User: The target is a cysteine hydrolase family protein from Rosenbergiella epipactidis.

Target sequence: MFLLPEDTQVIFCDMHQPLINQSVTMSPSALAINNTVLAELCAHFHLTTSFLTVPVSEEPAGVIDSLKFLQTSINTFHRFDANPFEDTSFVDQLNRQPEKTIVISGFSTEIGVMFTALGALRRGYRVIIAIDAVGSRSTRTENAVINTLTSVGVQILPLATIAVSLESDFSTPIGKKVLSCIGRIKQ

Starting minibinder: SAADDAESEAIYERLRRVAEENPDLLDDDDAVQRALQLAFFPNGTPEDVREIAEDGSPEVREFISILAELVERAPAPRRRELIRRLRQ

The predicted pose of the binder on its target:
């Protein structure tokens, strides 16, 4: 299974420090590191990226700092509804993009991640969850969500597989960057 | 059109030259990454791209200025194709 950079986009869900501090299934630091690795892969492969955000009452209220280098005014979507497909600006921008494969990461597996995955799947996208870049407050809940998503055709893949699927030849300049990224993924 | 394609190719060659002369630019500079993200979206504007360059180093400002020209002259499918060629 191969991913084409020109046909692959990445959506980061709700990567706010106060929210990811609640993660149990992936420690907050591992979740932050693995999403940072994914963002660096986006930079290496020039992948289109989008950021979903929600209101957060605690500071810092924005996405974690390590992801901000990809963030622009037109790829960030602040929403009040848990389901991002209720946000017309997100849906409109998504419809403008040609990429048919969406990689989803972030927090939480059972809310932002799940609704992004289901909405994208319903719209005909190939949907991949980066399993080691999502997190939840509950292993039981996360397992149930992953089982449900798998049953409806969402692919569940580790970051290492996603990275190698973009470039599998480790001897190329970008392949060496892939190998370096893989070495930094937290378990 | 052939004239539009030739113009876009000429802009690409200038972009490629700056990237070759500054080999860490595409991987290590936050402003360059943000400008590239703007350029990938069909509704990204050359004005938004130029604003990113205001505080960059001379080579960053040069790259982003040329990228803004590409956004101005090439439709999104064409500029995405050309930008992806920089990875090669």
């Amino acid at each position: 299974m191969f991913l084409l950079p020109e046909d692959t986009q990445v959506i980061f869900c709700d990567m706010h420090q106060p929210l990811i501090n609640q993660s149990v299934t992936m420690s907050p630091s591992a979740l932050a590191i693995n999403n940072t690795v994914l963002a660096e892969l986006c930079a290496h492969f020039h992948l289109t990226t989008s950021f979903l955000t929600v209101p957060v009452s605690e500071e810092p209220a924005g996405v974690i700092d390590s992801l901000k280098f990809l963030q622009t005014s037109i790829n960030t979507f602040h929403r009040f509804d848990a389901n991002p497909f209720e946000d017309t600006s997100f849906v409109d921008q998504l419809n403008r993009q040609p990429e048919k494969t969406i990689v989803i990461s972030g927090f939480s597996t059972e809310i932002g991640v799940m609704f992004t995955a289901l909405g994208a799947l319903r719209r005909g996208y190939r949907v991949i969850i980066a399993i080691d870049a999502v997190g939840s407050r509950s292993t039981r809940t996360e397992n149930a969500v992953i089982n449900t998503l798998t049953s409806v055709g969402v692919q569940i893949l580790p970051l290492a597989t996603i990275a190698v699927s973009l470039e599998s030849d480790f001897s190329t300049p970008i392949g060496k960057k892939v190998l370096s990224c893989i070495g930094r993924i937290k378990q | 059109s052939a004239a539009d394609d030739a113009e876009s190719e000429a802009i690409y060659e200038r972009l490629r030259r700056v990237a070759e002369e500054n080999p860490d630019l595409l991987d290590d500079d936050d402003a360059v990454q943000r400008a590239l993200q703007l350029a990938f979206f069909p509704n990204g504007t050359p004005e938004d791209v130029r604003e990113i360059a205001e505080d960059g180093s001379p080579e960053v400002r040069e790259f982003i200025s040329i990228l803004a020209e590409l956004v101005e002259r090439a439709p999104a499918p064409r500029r995405r194709e050309l930008i992806r060629r920089l990875r090669q």

Reply: All structures and changes in binding discussed here are computed predictions, with no measurement to confirm them.

User: What does D30->V/R80->N do to the binder in the first trial?

Reply: D30, in helix 2, rests on target F69. R80, in helix 5, hydrogen-bonds to target T48, touches P98 and forms a salt bridge with E99. The variant scores below the starting design, which remains the parent sequence. V30 still meets F69, but N80 has no lasting contact, so losing the long, positive side chain is the likelier cause.

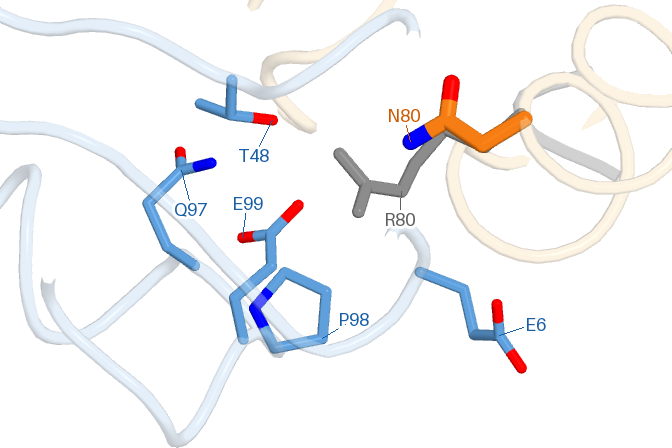
R80->N near target T48, P98 and E99, with the old side chain gray, the new one orange and target residues blue. Here and below, any dashes link polar atoms that lie close in one sampled model; some don't hold up in repeat predictions, and the text doesn't count them.

User: What about P42->R/R80->K?

Reply: Binder loop residue P42 lies against target R96, and R80 engages target T48, P98 and E99. The pair is predicted to be very harmful. R42 touches R96 and bonds to its backbone, while binder N43 loses that neighbor. K80 keeps T48 and E99, trading P98 for a bond to target Q97. Replacing a rigid proline with a positive charge beside R96 may be costly, though neither mutation is isolated.

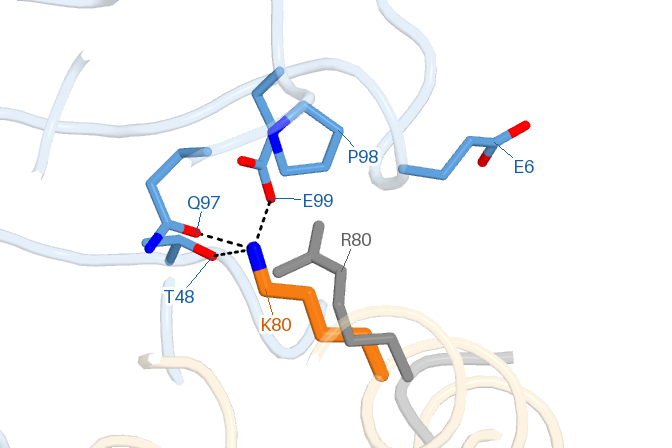
R80->K beside target T48, Q97, P98 and E99.

User: And F41->Y alone?

Reply: F41, in the same binder loop, nestles among target T48, I74, N75, Q93 and Q97. Tyrosine scores far below the parent sequence. It keeps those contacts and adds a hydrogen bond to the backbone of target T49. Burying the hydroxyl may cost more than that bond returns.

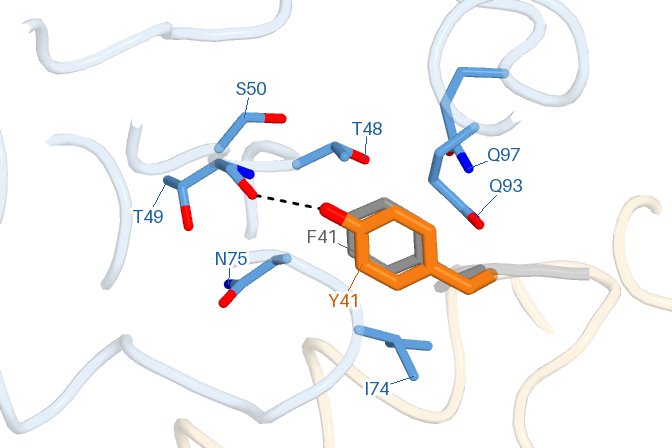
F41->Y among target T48, T49, I74, N75, Q93 and Q97.

User: How does D30->P fare?

Reply: D30 touches only target F69. Proline is predicted to be harmless but no improvement, so it is not kept. It also meets F69, which suggests that this contact needs no negative charge.

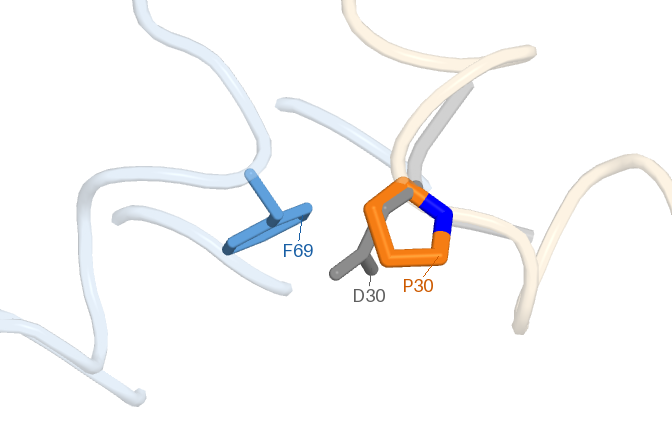
D30->P next to target F69.

User: What happens with E13->Q/P42->N?

Reply: E13, in helix 1, has no stable target partner, while P42 leans on target R96. This variant is less likely to bind, by the model. Q13 stays unengaged, N42 makes backbone-mediated hydrogen bonds with target R96 and Q97, and binder Q37 loses its packing against target T49. The loop mutation is the stronger suspect, perhaps because proline holds a useful shape.

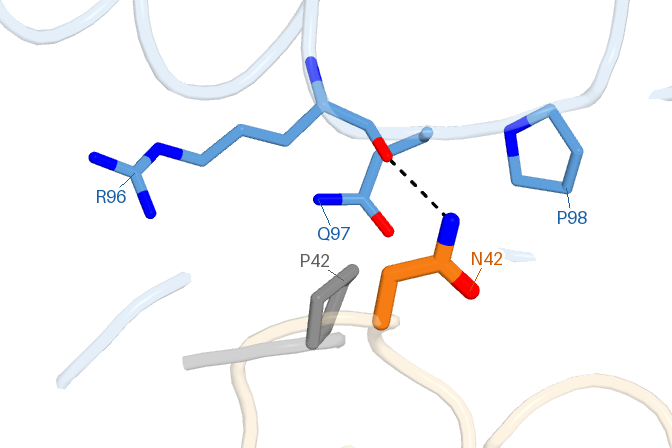
P42->N alongside target R96, Q97 and P98.

User: And Q37->E/R87->E?

Reply: Q37, in helix 2, hydrogen-bonds to the backbones of target L47 and T49 and to the T49 side chain, and touches L70. R87, near the binder's end, lies on target P5, F45 and H46. The pair is predicted to destabilize the complex severely. No reliable binding arrangement emerges, so new contacts are unknown. Glutamate cannot donate hydrogen bonds as glutamine does, but the charge reversal at 87 could also be responsible.

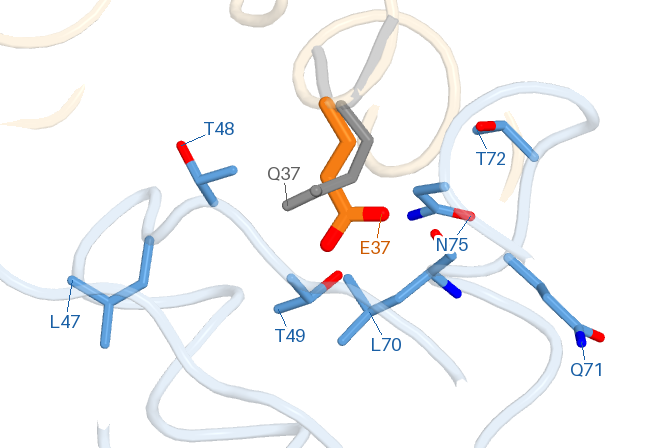
Q37->E, overlaid on the parent's pose, with target L47, T49 and L70.

User: What does Q33->H/R80->K give?

Reply: Q33, in helix 2, contacts target A43 and F69, while R80 meets target T48, P98 and E99. The combination scores above the parent sequence and replaces it. H33 also reaches target L70, and K80 bonds to target T48 and Q97 while retaining the E99 salt bridge. The backbone of binder F40 gains a bond to Q97, although binder F41 loses touch with target Q93 and Q97.

Ring packing and the rearranged bonds may both help, so neither mutation gets sole credit. Since lysine is acceptable here, P42->R looks more responsible for the earlier drop.

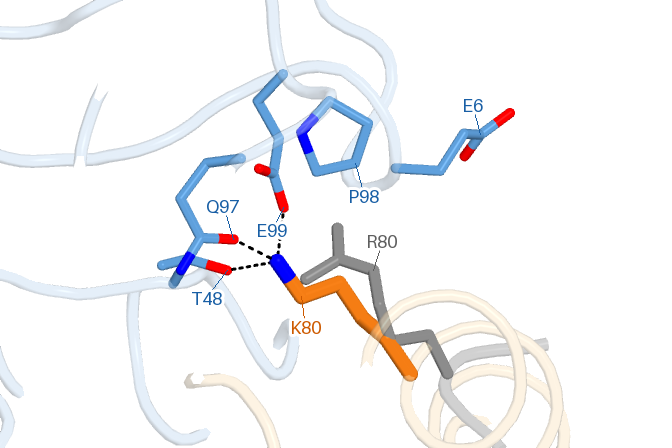
R80->K facing target T48, Q97 and E99.

User: On that parent sequence, what about D30->E/R84->K?

Reply: D30 sits on target F69. R84, in helix 5, touches target E6 and pairs with E99. The variant scores level with the parent sequence and is not adopted. Those contacts persist, and K84 bonds to the backbone of target P5. Both mutations preserve charge, which may explain the tolerance.

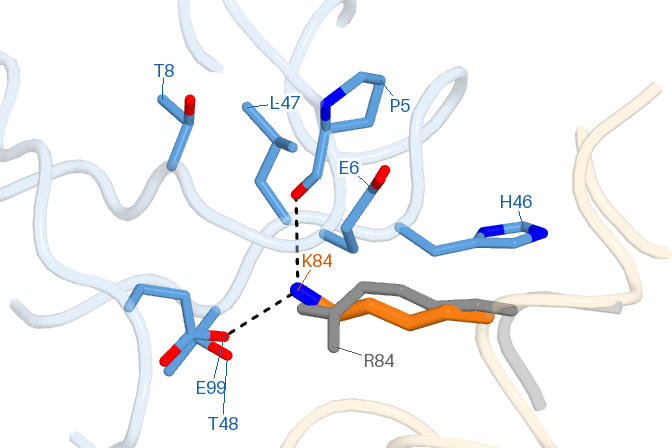
R84->K near target P5, E6 and E99.

User: How about D27->S/H33->F?

Reply: Binder loop residue D27 forms a salt bridge with target K177, and H33 contacts target A43, F69 and L70. Binding is about equally likely, by the model, so the parent sequence stands. S27 only grazes target H44 and K177, while F33 keeps A43 and F69. Binder L26 and L36 gain contacts with target H46. Either the salt bridge matters little or the gains offset its loss.

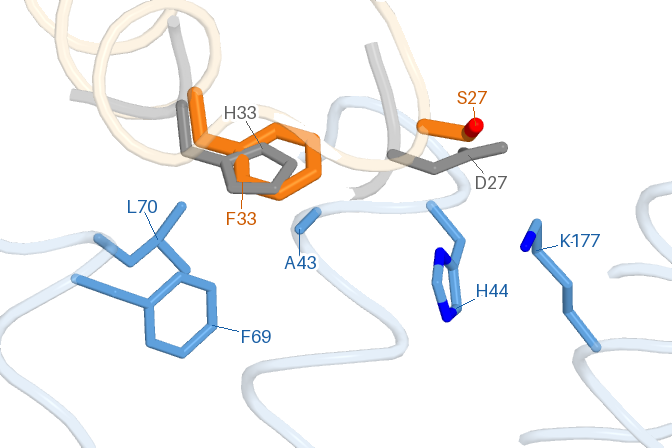
H33->F and D27->S with target A43, H44, F69, L70 and K177.

User: What comes of K80->E/L86->V?

Reply: K80 bonds to target T48 and Q97 and pairs with E99, while L86, also in helix 5, just brushes target H46. The variant is far less likely to bind, by the model, and cannot be placed reliably on the target. Repulsion between E80 and target E99 is a plausible cause, although V86 may contribute.

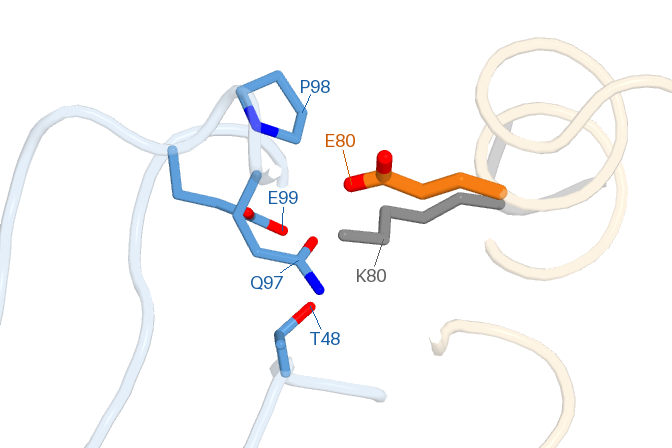
K80->E, superimposed on the parent's pose, near target T48, Q97 and E99.

User: And R34->K/P42->L?

Reply: R34, in helix 2, stretches across target F69, L70, Q71 and T72, and P42 meets target R96. These mutations are predicted to be harmful together. K34 retains only F69 and T72. L42 still touches R96, but binder F40 loses its backbone bond to target Q97. Reduced coverage, a looser loop or both could explain it.

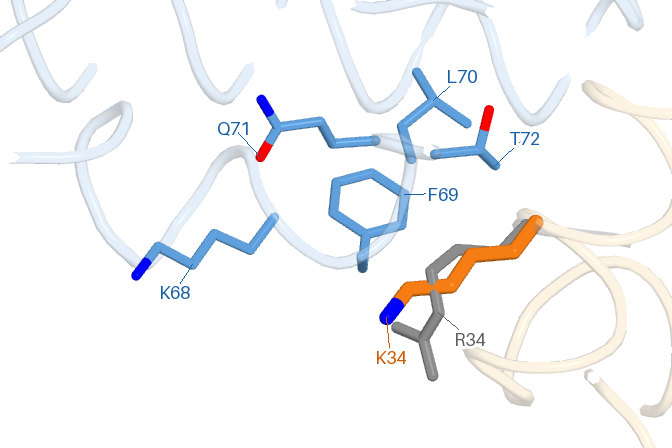
R34->K along target F69, L70, Q71 and T72.

User: What does F41->Q do?

Reply: F41 now fits against target T48, I74 and N75. Glutamine is predicted to destabilize the complex. Of those partners it keeps only I74, while forming hydrogen bonds to target Q93 and Q97, and binder F40 loses its bond to Q97. As with tyrosine, added polar bonds seem a poor substitute for a plain hydrophobic ring.

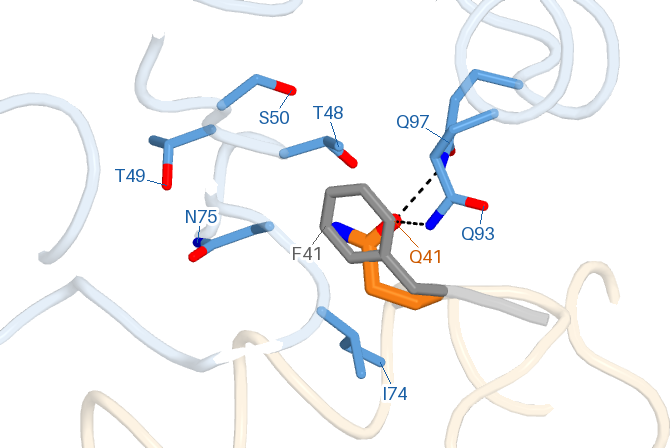
F41->Q amid target T48, I74, N75, Q93 and Q97.

User: What about L36->M?

Reply: L36, in helix 2, scarcely reaches target H46. Methionine is predicted to be harmless, without a gain, and is not carried forward. It settles against H46, while binder R87 loses contact with target I174, so the changes may be minor or may cancel.

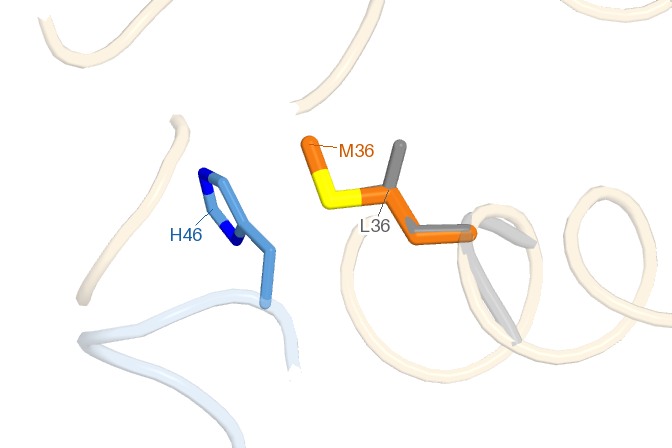
L36->M beside target H46.

User: How does D30->N/P42->N compare?

Reply: D30 and P42 touch target F69 and R96, respectively. This trial scores below the parent sequence. Both asparagines keep those partners, but the bond from binder F40 to target Q97 disappears. Position 30 tolerates other mutations, whereas each trial replacing P42 scores lower, which points to the proline without proving it.

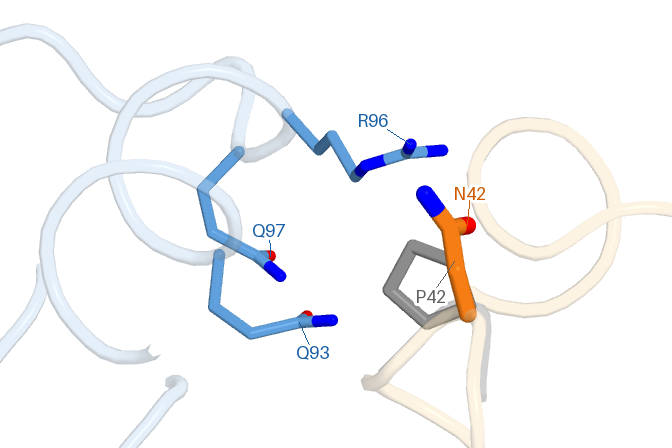
P42->N near target Q93, R96 and Q97.

User: And L38->V?

Reply: L38, in helix 2, rests on target loop residues T72 and I74. Valine is predicted to stabilize the complex and joins the parent sequence. It keeps both partners. Binder F40 gains target T48, binder D48 reaches target I74, and binder N43 shifts from I74 to target Q93. The smaller hydrophobic side chain may let its neighbors fit more closely.

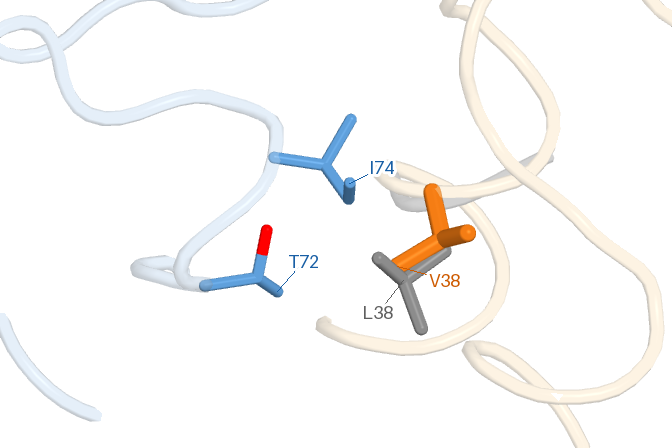
L38->V against target T72 and I74.

User: With V38 in place, what does F41->Q do?

Reply: Here F41 contacts target T48, I74, N75 and F77. The mutation is again predicted to be harmful, so F41 stays. Q41 bonds to target Q93, Q97 and the T49 backbone, but gives up T48 and F77. The bonds from binder Q37 to target N75 and from binder F40 to target Q97 also vanish. The site still seems to prefer nonpolar packing.

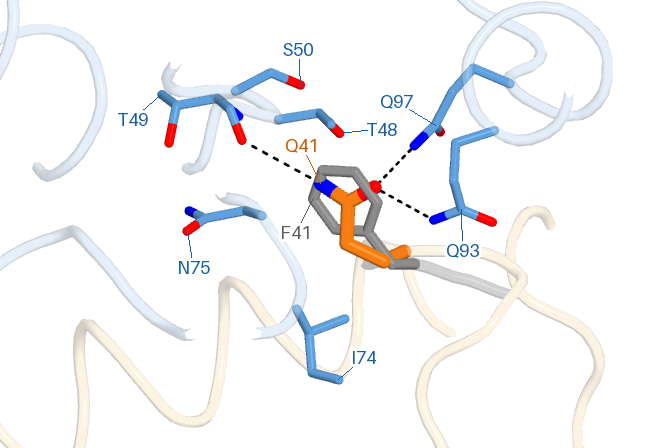
F41->Q surrounded by target T48, T49, I74, N75, Q93 and Q97.

User: Which design comes out best overall?

Reply: The one carrying Q33->H/L38->V/R80->K scores far above the start, and its interface is predicted with confidence.

Final sequence: SAADDAESEAIYERLRRVAEENPDLLDDDDAVHRALQVAFFPNGTPEDVREIAEDGSPEVREFISILAELVERAPAPRRKELIRRLRQ

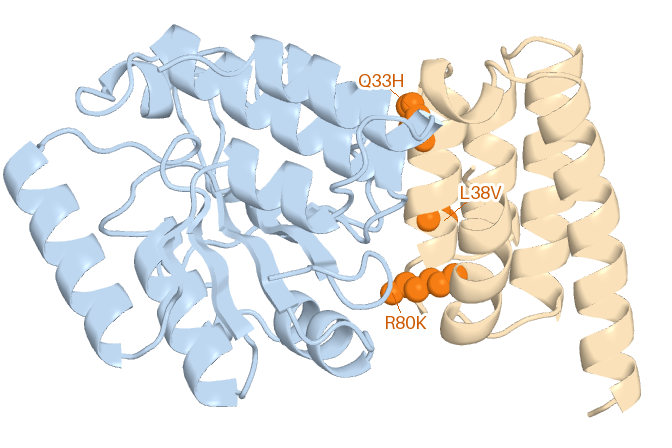
The final complex, with the target pale blue, the binder pale orange and side chains that differ from the start as orange spheres.

User: What does this target want from a binder?

Reply: The predictions favor well-fitted hydrophobic side chains around target I74. The clearest evidence, from single mutations, supports valine over leucine at binder position 38, and phenylalanine over tyrosine or glutamine at 41. Beside them, binder F40 covers target H46, L47 and T48, though no trial changes it.

Paired mutations give less certain guidance. They favor a positive residue at binder 80 facing target E99, glutamine at 37 to bond with the target backbone at L47 and T49, and proline at 42 beside target R96. The best design also has histidine at 33 and arginine at 34 over target F69, and arginine at 87 against target F45 and H46. Binder positions 27, 30, 36 and 84 appear more tolerant.

The predictions argue against polar groups at 41, replacing P42, and the combinations that put glutamate at 80 or at 37 and 87. Extra hydrogen bonds alone are a poor guide here, since several variants gain them and still score lower.